Antibody swaps against a Methanobrevibacter FeoA family protein

The target is a FeoA family protein from Methanobrevibacter: MKRTLTDAKPGETVKLVKFHDTGNVDLRRHLLGMGFVKGAEITIKKVATLGDPIEMSIKGYDVCLRKEEAENIEIK

The starting antibody Fv has heavy (HC) and light (LC) chains, each numbered sequentially: VH: QVQLVESGGGVVKPGGSLRVSCVVSGFTFSKSIMHWVRQAPGKGLEWVSSIIGEGANTNYAESVKGRFTISRDNAKNSLYLQMNSLRAEDTAVYYCARLSMRSVRDTWLDPWGQGTLVTVSS VL: QAVVTQPPSVSGAPGQRVIISCTGSGSYLGPGDYVHWYQQLPGTAPKLLIYGNNKRSSGVPDRFSGSKSGTSASLAITGLQAEDEADYYCQSLYSPLVVVFGGGTKLTVL

Predicted starting complex, target first:
Amino acid sequence: MKRTLTDAKPGETVKLVKFHDTGNVDLRRHLLGMGFVKGAEITIKKVATLGDPIEMSIKGYDVCLRKEEAENIEIK
Amino acid sequence: QVQLVESGGGVVKPGGSLRVSCVVSGFTFSKSIMHWVRQAPGKGLEWVSSIIGEGANTNYAESVKGRFTISRDNAKNSLYLQMNSLRAEDTAVYYCARLSMRSVRDTWLDPWGQGTLVTVSS
Amino acid sequence: QAVVTQPPSVSGAPGQRVIISCTGSGSYLGPGDYVHWYQQLPGTAPKLLIYGNNKRSSGVPDRFSGSKSGTSASLAITGLQAEDEADYYCQSLYSPLVVVFGGGTKLTVL
């Protein structure tokens, strides 16, 4: 079962499993540099009405992702 | 009200060192991503460095790698830029700024501090 | 890199419309990227003017507008006023933690 970050609900804490390969090397590199690494804990703070953007906390700071950015991040 | 105040600028000889600081109020500094941007006299804006979290993840412009070190002290709401091996081309006003975003691909700098002047002169 | 290009100067008379362009090359200002604009009045720090291609920052008059198409973005200023005389910078990003500025455009009000 492939839960992605877009499946997490506000208040939920999840762990990053892996990035799905989409050919977007730049996005993956950006996210890795921000601490989106395997095993990282991510807490969903808010999801806007249309499912985009998704506000979350990672490594003690807040970040926003768009749905298309988050959908390639597998969680558990 | 949000404030970013830089300090520590001055005149230094080539090869010297200087540390500039940015003191922040009005937002949660420890949760914010911070940047340094510089502007040489009469020139455009040049991104210098960024830092997140407790300082584990830093990035540098190629022109300053190995010479400049960004750091932060979250307890003091302070951002630092240690500049070593200074060169004439490092002469600039140095601004601190907070990164704002709607997503990781939609990021901008707001607010900015007033800047502090660093002059590298023999 | 000089990978985000702006004209070095533009000018207009009071009341006119001016357009400042911002063009990316290589991987900059791609279709999924956003452009932001800063105004820098003489002797002051840059101030956010437009973000997310076309959204005005708080307090910015509606005579300032932004747009983006492909790898090119534009800042339009209508009803030009003397106080609009400033340097204008577009900004893209290389990564979330690495931003890139255009070379800047000096706007002169005639």

All structures and binding outcomes here are a computer model's predictions, not measurements.

Problem 1. What happens with HC R105F, in CDR-H3?

Solution. The swap ranks higher, giving a new working design, the baseline for later trials. Arginine only grazes target Leu27 and Glu69, whereas phenylalanine rests against the helical residues Asp26, Leu27 and His30. A ring probably suits this surface better than a flexible, charged chain.

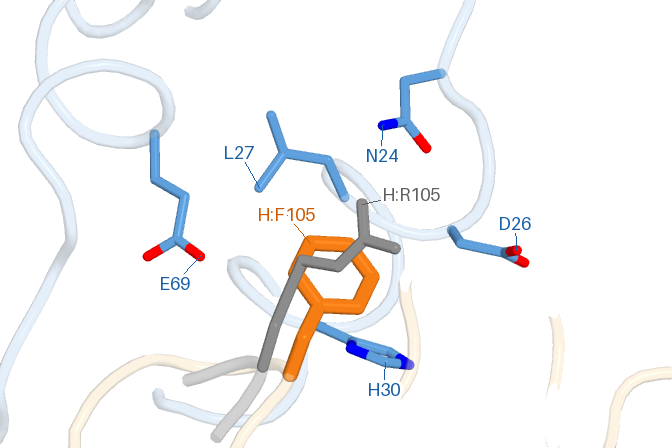
HC R105F, old side chain gray and new orange, with target Asp26, Leu27 and His30 in blue. Throughout, dashed lines are the polar contacts of just the one model drawn; the description keeps to bonds found in a majority of the models.

Problem 2. How does HC N57I, in CDR-H2, compare?

Solution. It ranks about level and is not kept. Asparagine has no stable partner, and isoleucine merely brushes target Gly33, Met34 and Gly35, apparently too lightly to matter.

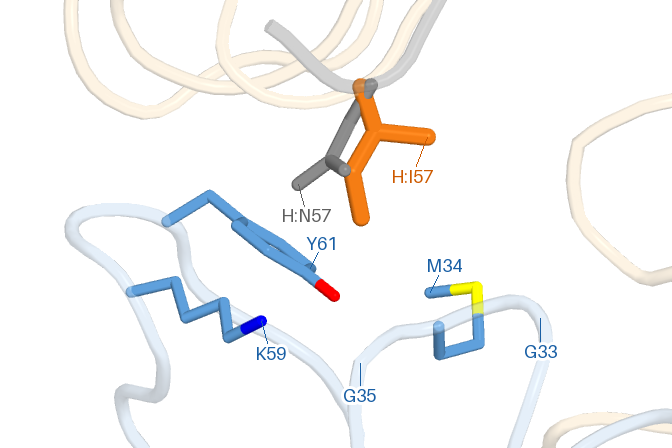
HC N57I with target Gly33, Met34 and Gly35.

Problem 3. What does LC L93W do in CDR-L3?

Solution. It is predicted to be very damaging and is dropped. Leucine lightly touches target His30; with tryptophan, the model cannot place the antibody reliably. The double ring may be too bulky.

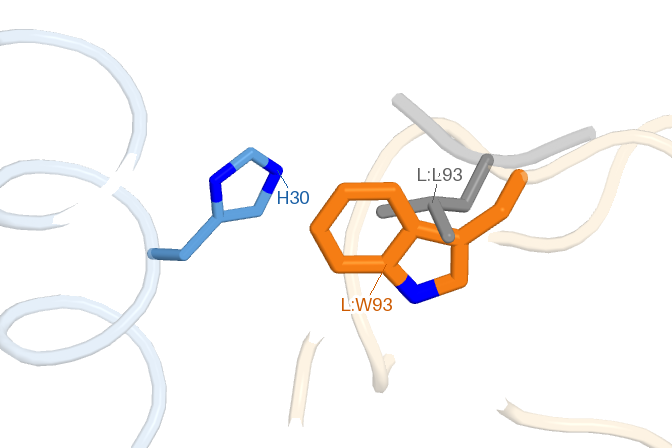
LC L93W with target His30.

Problem 4. How does HC I33Y, in CDR-H1, fare?

Solution. It ranks far lower, so isoleucine stays. Isoleucine lies against target Tyr61, while the variant has no dependable pose, perhaps because a large aromatic group does not fit.

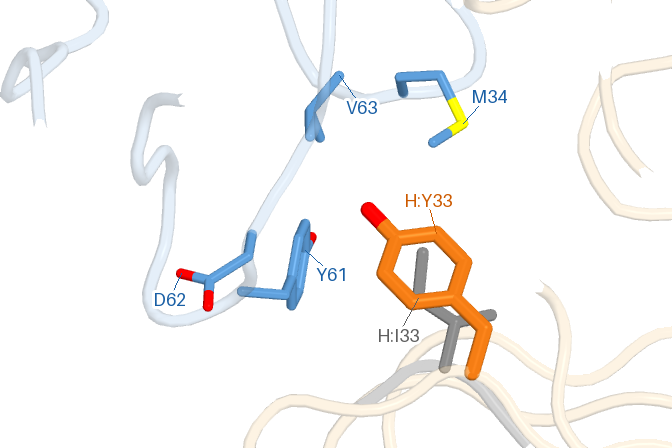
HC I33Y with target Met34 and Tyr61.

Problem 5. What follows from HC I33W + HC M101F + LC P96Q?

Solution. By the model, binding is far less likely, and the set is discarded. Beforehand, HC Ile33 meets target Tyr61, HC Met101 meets target Met34, Val63 and Cys64, and LC Pro96 meets target His30 and Met34. The new arrangement is uncertain, and no single swap can be blamed.

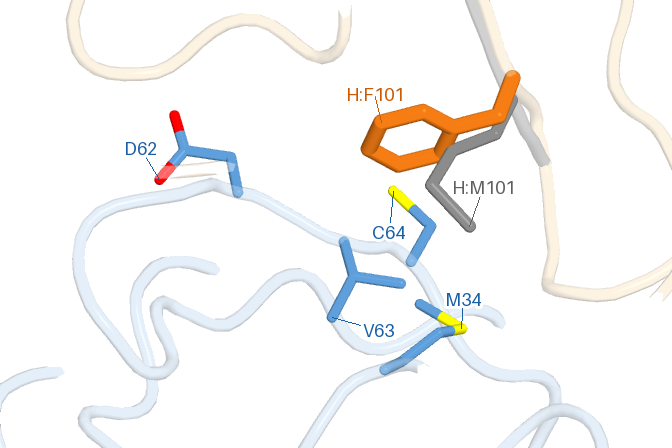
HC M101F with target Met34, Val63 and Cys64.

Problem 6. What about HC S103T + LC L93I + LC Y94D?

Solution. This trial ranks far lower and is set aside. In the working design, HC Ser103 hydrogen-bonds to target Glu69, LC Leu93 brushes target His30, and the LC Tyr94 backbone bonds to target Arg29. Without a trustworthy new structure, the cause stays open.

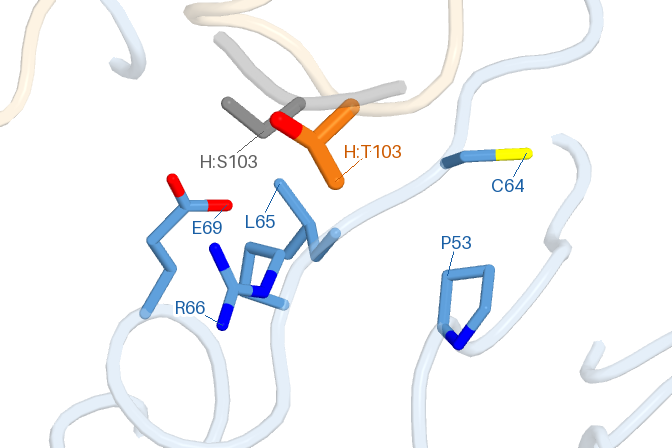
HC S103T with target Arg66 and Glu69.

Problem 7. Where does HC S30V + HC N57D + LC Y94N rank?

Solution. It ranks lower and is not adopted. HC Asp57 gains a salt bridge to target Lys59, but LC Asn94 loses the backbone bond to target Arg29. HC Val30, like serine, only skims the target near Gly60. The new charge pair seemingly fails to offset the other changes.

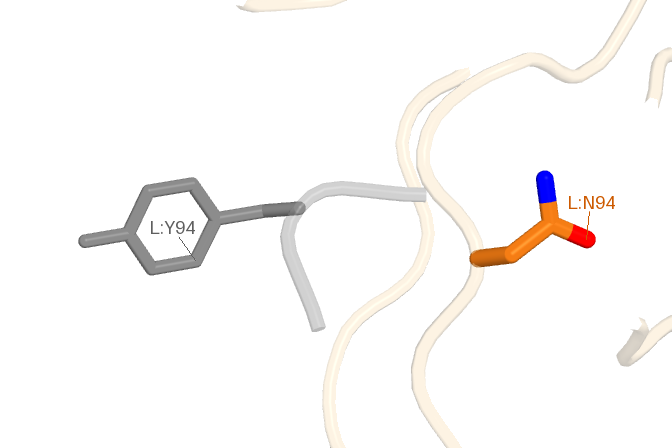
LC Y94N, with the old binder laid onto the new pose and no target residue near enough to draw.

Problem 8. What is the effect of HC N57S + HC S103L?

Solution. The pair is predicted to be very damaging and is dropped. No reliable pose emerges. HC Asn57 has no firm contact to lose, whereas leucine cannot reproduce the HC Ser103 hydrogen bond to target Glu69 and may crowd target Arg66. That makes S103L the likelier cause, though it is not isolated.

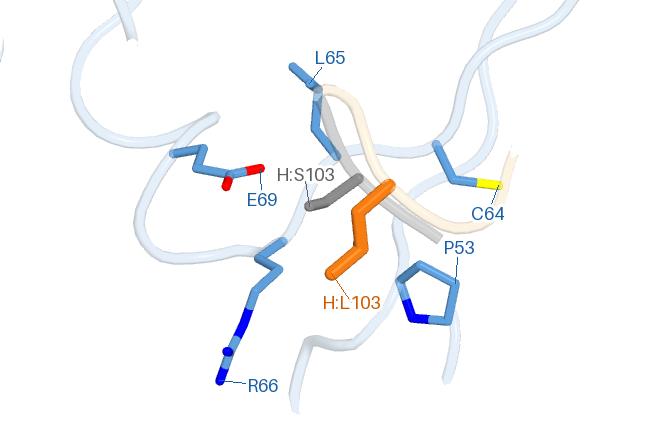
HC S103L with target Arg66 and Glu69.

Problem 9. How does HC K31R + HC T107K fare?

Solution. The pair is predicted to be highly advantageous and joins the working design. In CDR-H1, HC Arg31 keeps lysine's backbone hydrogen bond and packing with target Asp62 and adds a salt bridge to it, despite the nearby positive charge of target Lys45. In CDR-H3, HC Lys107 reaches target Met34, where threonine has no lasting contact.

Nearby, HC Val104 gains contact with target Leu27 and Met34 and a backbone bond to Glu69, while HC Ser103 loses its bond to that glutamate. Either swap, or both, could drive the gain.

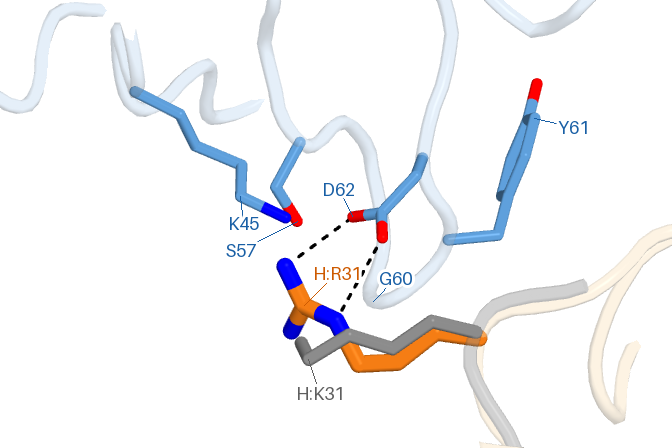
HC K31R with target Lys45 and Asp62.

Problem 10. What happens with HC E54D + HC M101S?

Solution. The variant ranks far lower and is discarded. HC Met101 lies against target Met34, Val63 and Cys64, while serine only grazes Cys64. HC Asp54 brushes target Lys59 and Gly60, little more than the unengaged glutamate offers.

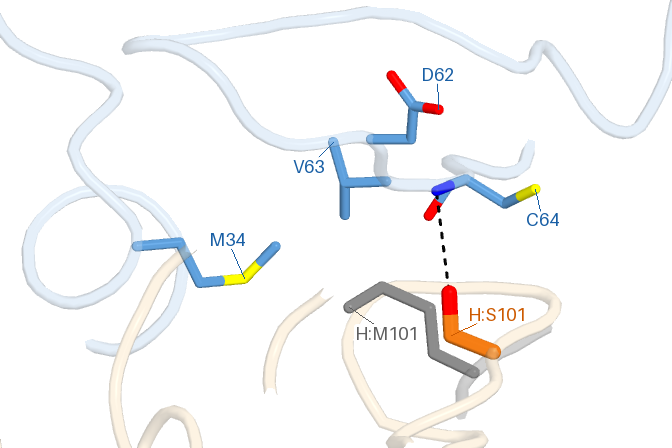
HC M101S with target Met34, Val63 and Cys64.

Problem 11. What does HC M101S do alone?

Solution. It also ranks far lower, so methionine stays. The same packing disappears, and this swap suffices for a large loss. The target's nonpolar patch probably needs a longer, hydrophobic side chain.

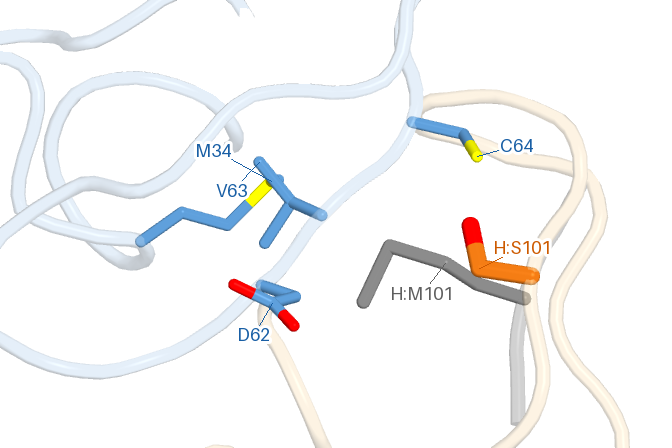
HC M101S alone, with target Met34, Val63 and Cys64.

Problem 12. How does HC I52T + HC N57I + LC P96S compare?

Solution. It is more likely to bind, by the model, and all three swaps enter the working design. HC Thr52 preserves contact with target Tyr61. HC Ile57 settles against target Met34, where asparagine only skims Gly33. LC Ser96 keeps proline's contacts with target His30 and Gly33 and adds a hydrogen bond to the His30 backbone, which proline cannot donate. N57I alone is neutral in trial 2, but the background differs, so credit cannot be divided.

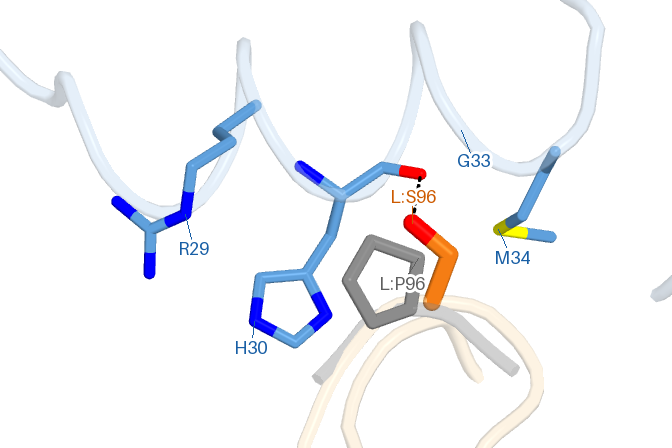
LC P96S with target His30 and Gly33.

Problem 13. What follows from HC R31Y + HC A56E + LC L93T?

Solution. The set is predicted to be very damaging and is rejected. Tyrosine cannot keep the salt bridge to target Asp62, threonine offers target His30 less nonpolar surface, and glutamate replaces an alanine near target Lys59. With no dependable pose, their contributions are unknown.

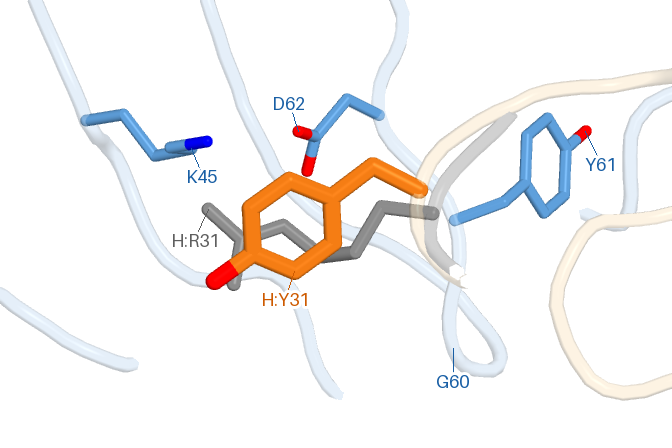
HC R31Y laid onto the earlier design's pose, with target Lys45 and Asp62.

Problem 14. Where does HC G53S, in CDR-H2, rank?

Solution. It ranks far lower, and glycine remains. Glycine sits lightly by target Gly60 and Tyr61, and serine hydrogen-bonds to both backbones. However, HC Glu54 loses its packing against target Gly60, as does HC Met101 against target Cys64. Even a small side chain may disturb the fit, though the contacts hardly explain so large a drop.

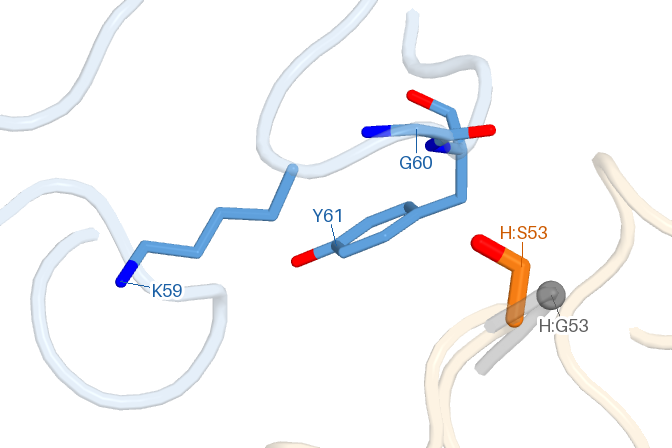
HC G53S with target Gly60 and Tyr61.

Problem 15. What about HC I33V + HC I57F + LC L93I?

Solution. The set is predicted to be tolerated, ranking about level, and is not carried forward. HC Val33 retains target Tyr61, and LC Ile93 retains target His30. HC Phe57 extends beyond target Met34 to Gly35, Lys59 and Tyr61, without net benefit in this combination.

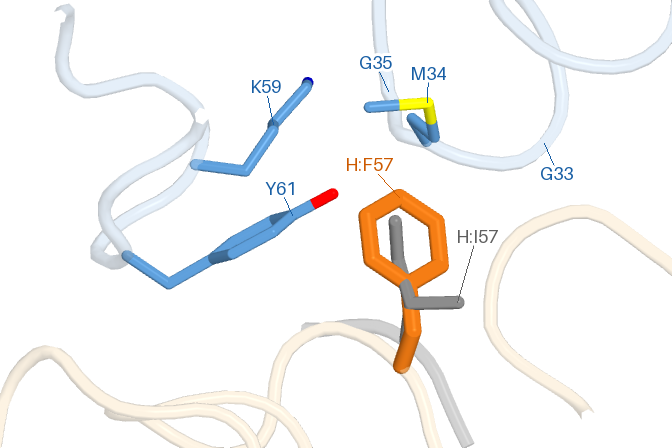
HC I57F with target Met34, Gly35, Lys59 and Tyr61.

Problem 16. What is the effect of LC L93S?

Solution. The model finds binding far less likely, so leucine stays. Serine gives up the packing against target His30, and HC Lys107 loses target Met34. Together with the tryptophan and isoleucine variants, this suggests a need for a medium-sized aliphatic side chain.

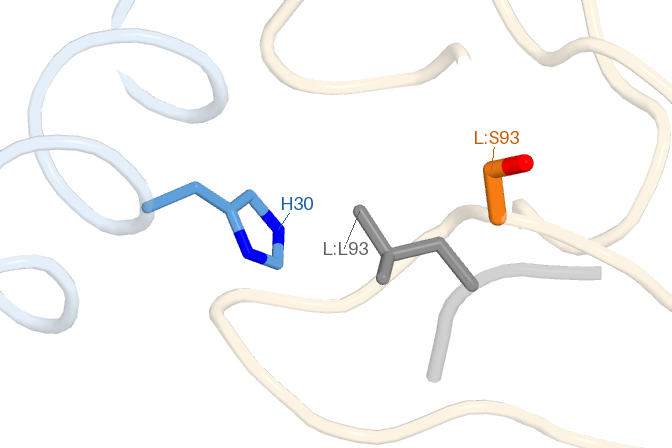
LC L93S with target His30.

Problem 17. How does HC E54N + HC M101S + HC S103G fare?

Solution. It ranks far lower and is dropped. HC Asn54 trades target Gly60 for Tyr61 and a bond to the Lys59 backbone. HC Ser101 loses close contact with target Val63 and Cys64, as does HC Gly103 with target Arg66. M101S may account for the loss, so the other swaps cannot be judged.

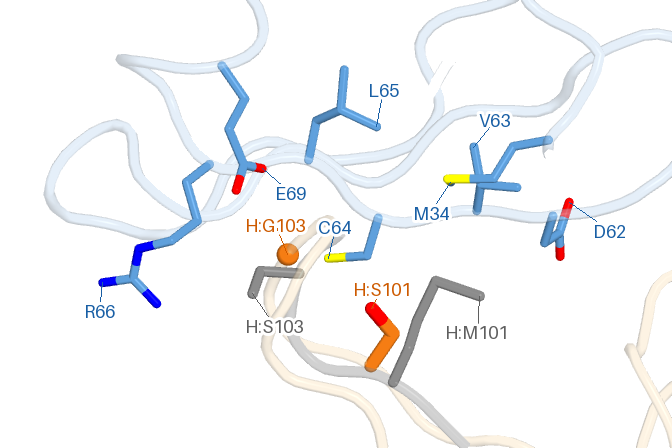
HC S103G + HC M101S with target Val63, Cys64 and Arg66.

The best design, from trial 12, ranks far above the start and carries HC K31R + I52T + N57I + R105F + T107K with LC P96S: VH: QVQLVESGGGVVKPGGSLRVSCVVSGFTFSRSIMHWVRQAPGKGLEWVSSITGEGAITNYAESVKGRFTISRDNAKNSLYLQMNSLRAEDTAVYYCARLSMRSVFDKWLDPWGQGTLVTVSS VL: QAVVTQPPSVSGAPGQRVIISCTGSGSYLGPGDYVHWYQQLPGTAPKLLIYGNNKRSSGVPDRFSGSKSGTSASLAITGLQAEDEADYYCQSLYSSLVVVFGGGTKLTVL

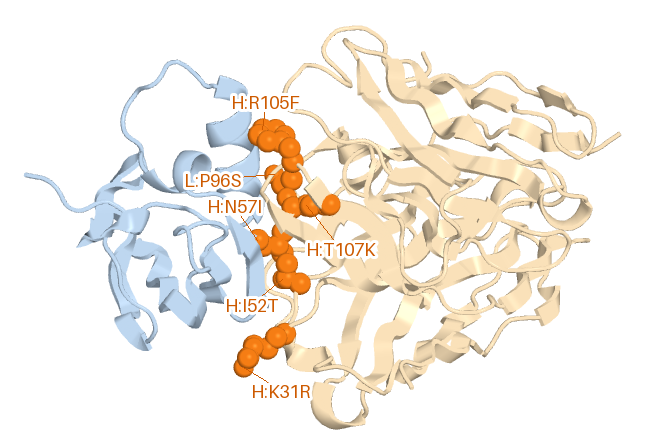
The final complex, target pale blue and binder pale orange, with side chains that differ from the start as orange spheres.

The predictions favor a hydrophobic CDR-H3 at the center of the interface: HC Met101 on the target strand at Val63 and Cys64, HC Val104 among target Leu27, Leu31, Met34 and Leu65, and aromatic HC Phe105 on the target helix at Asp26, Leu27 and His30. Alongside, they favor modest aliphatic side chains at HC 33, against target Tyr61, and LC 93, against target His30.

HC Arg31 paired with target Asp62, HC Ile57 and Lys107 on target Met34, and LC Ser96 bonded to target His30 are favored too, though only as parts of combinations. Keeping HC Ser103 looks prudent, on similarly indirect evidence.

The predictions argue against large aromatics at HC 33 or LC 93, and against serine in place of HC Gly53, HC Met101 or LC Leu93. They also caution against adding a hydrogen bond or salt bridge at the expense of existing packing.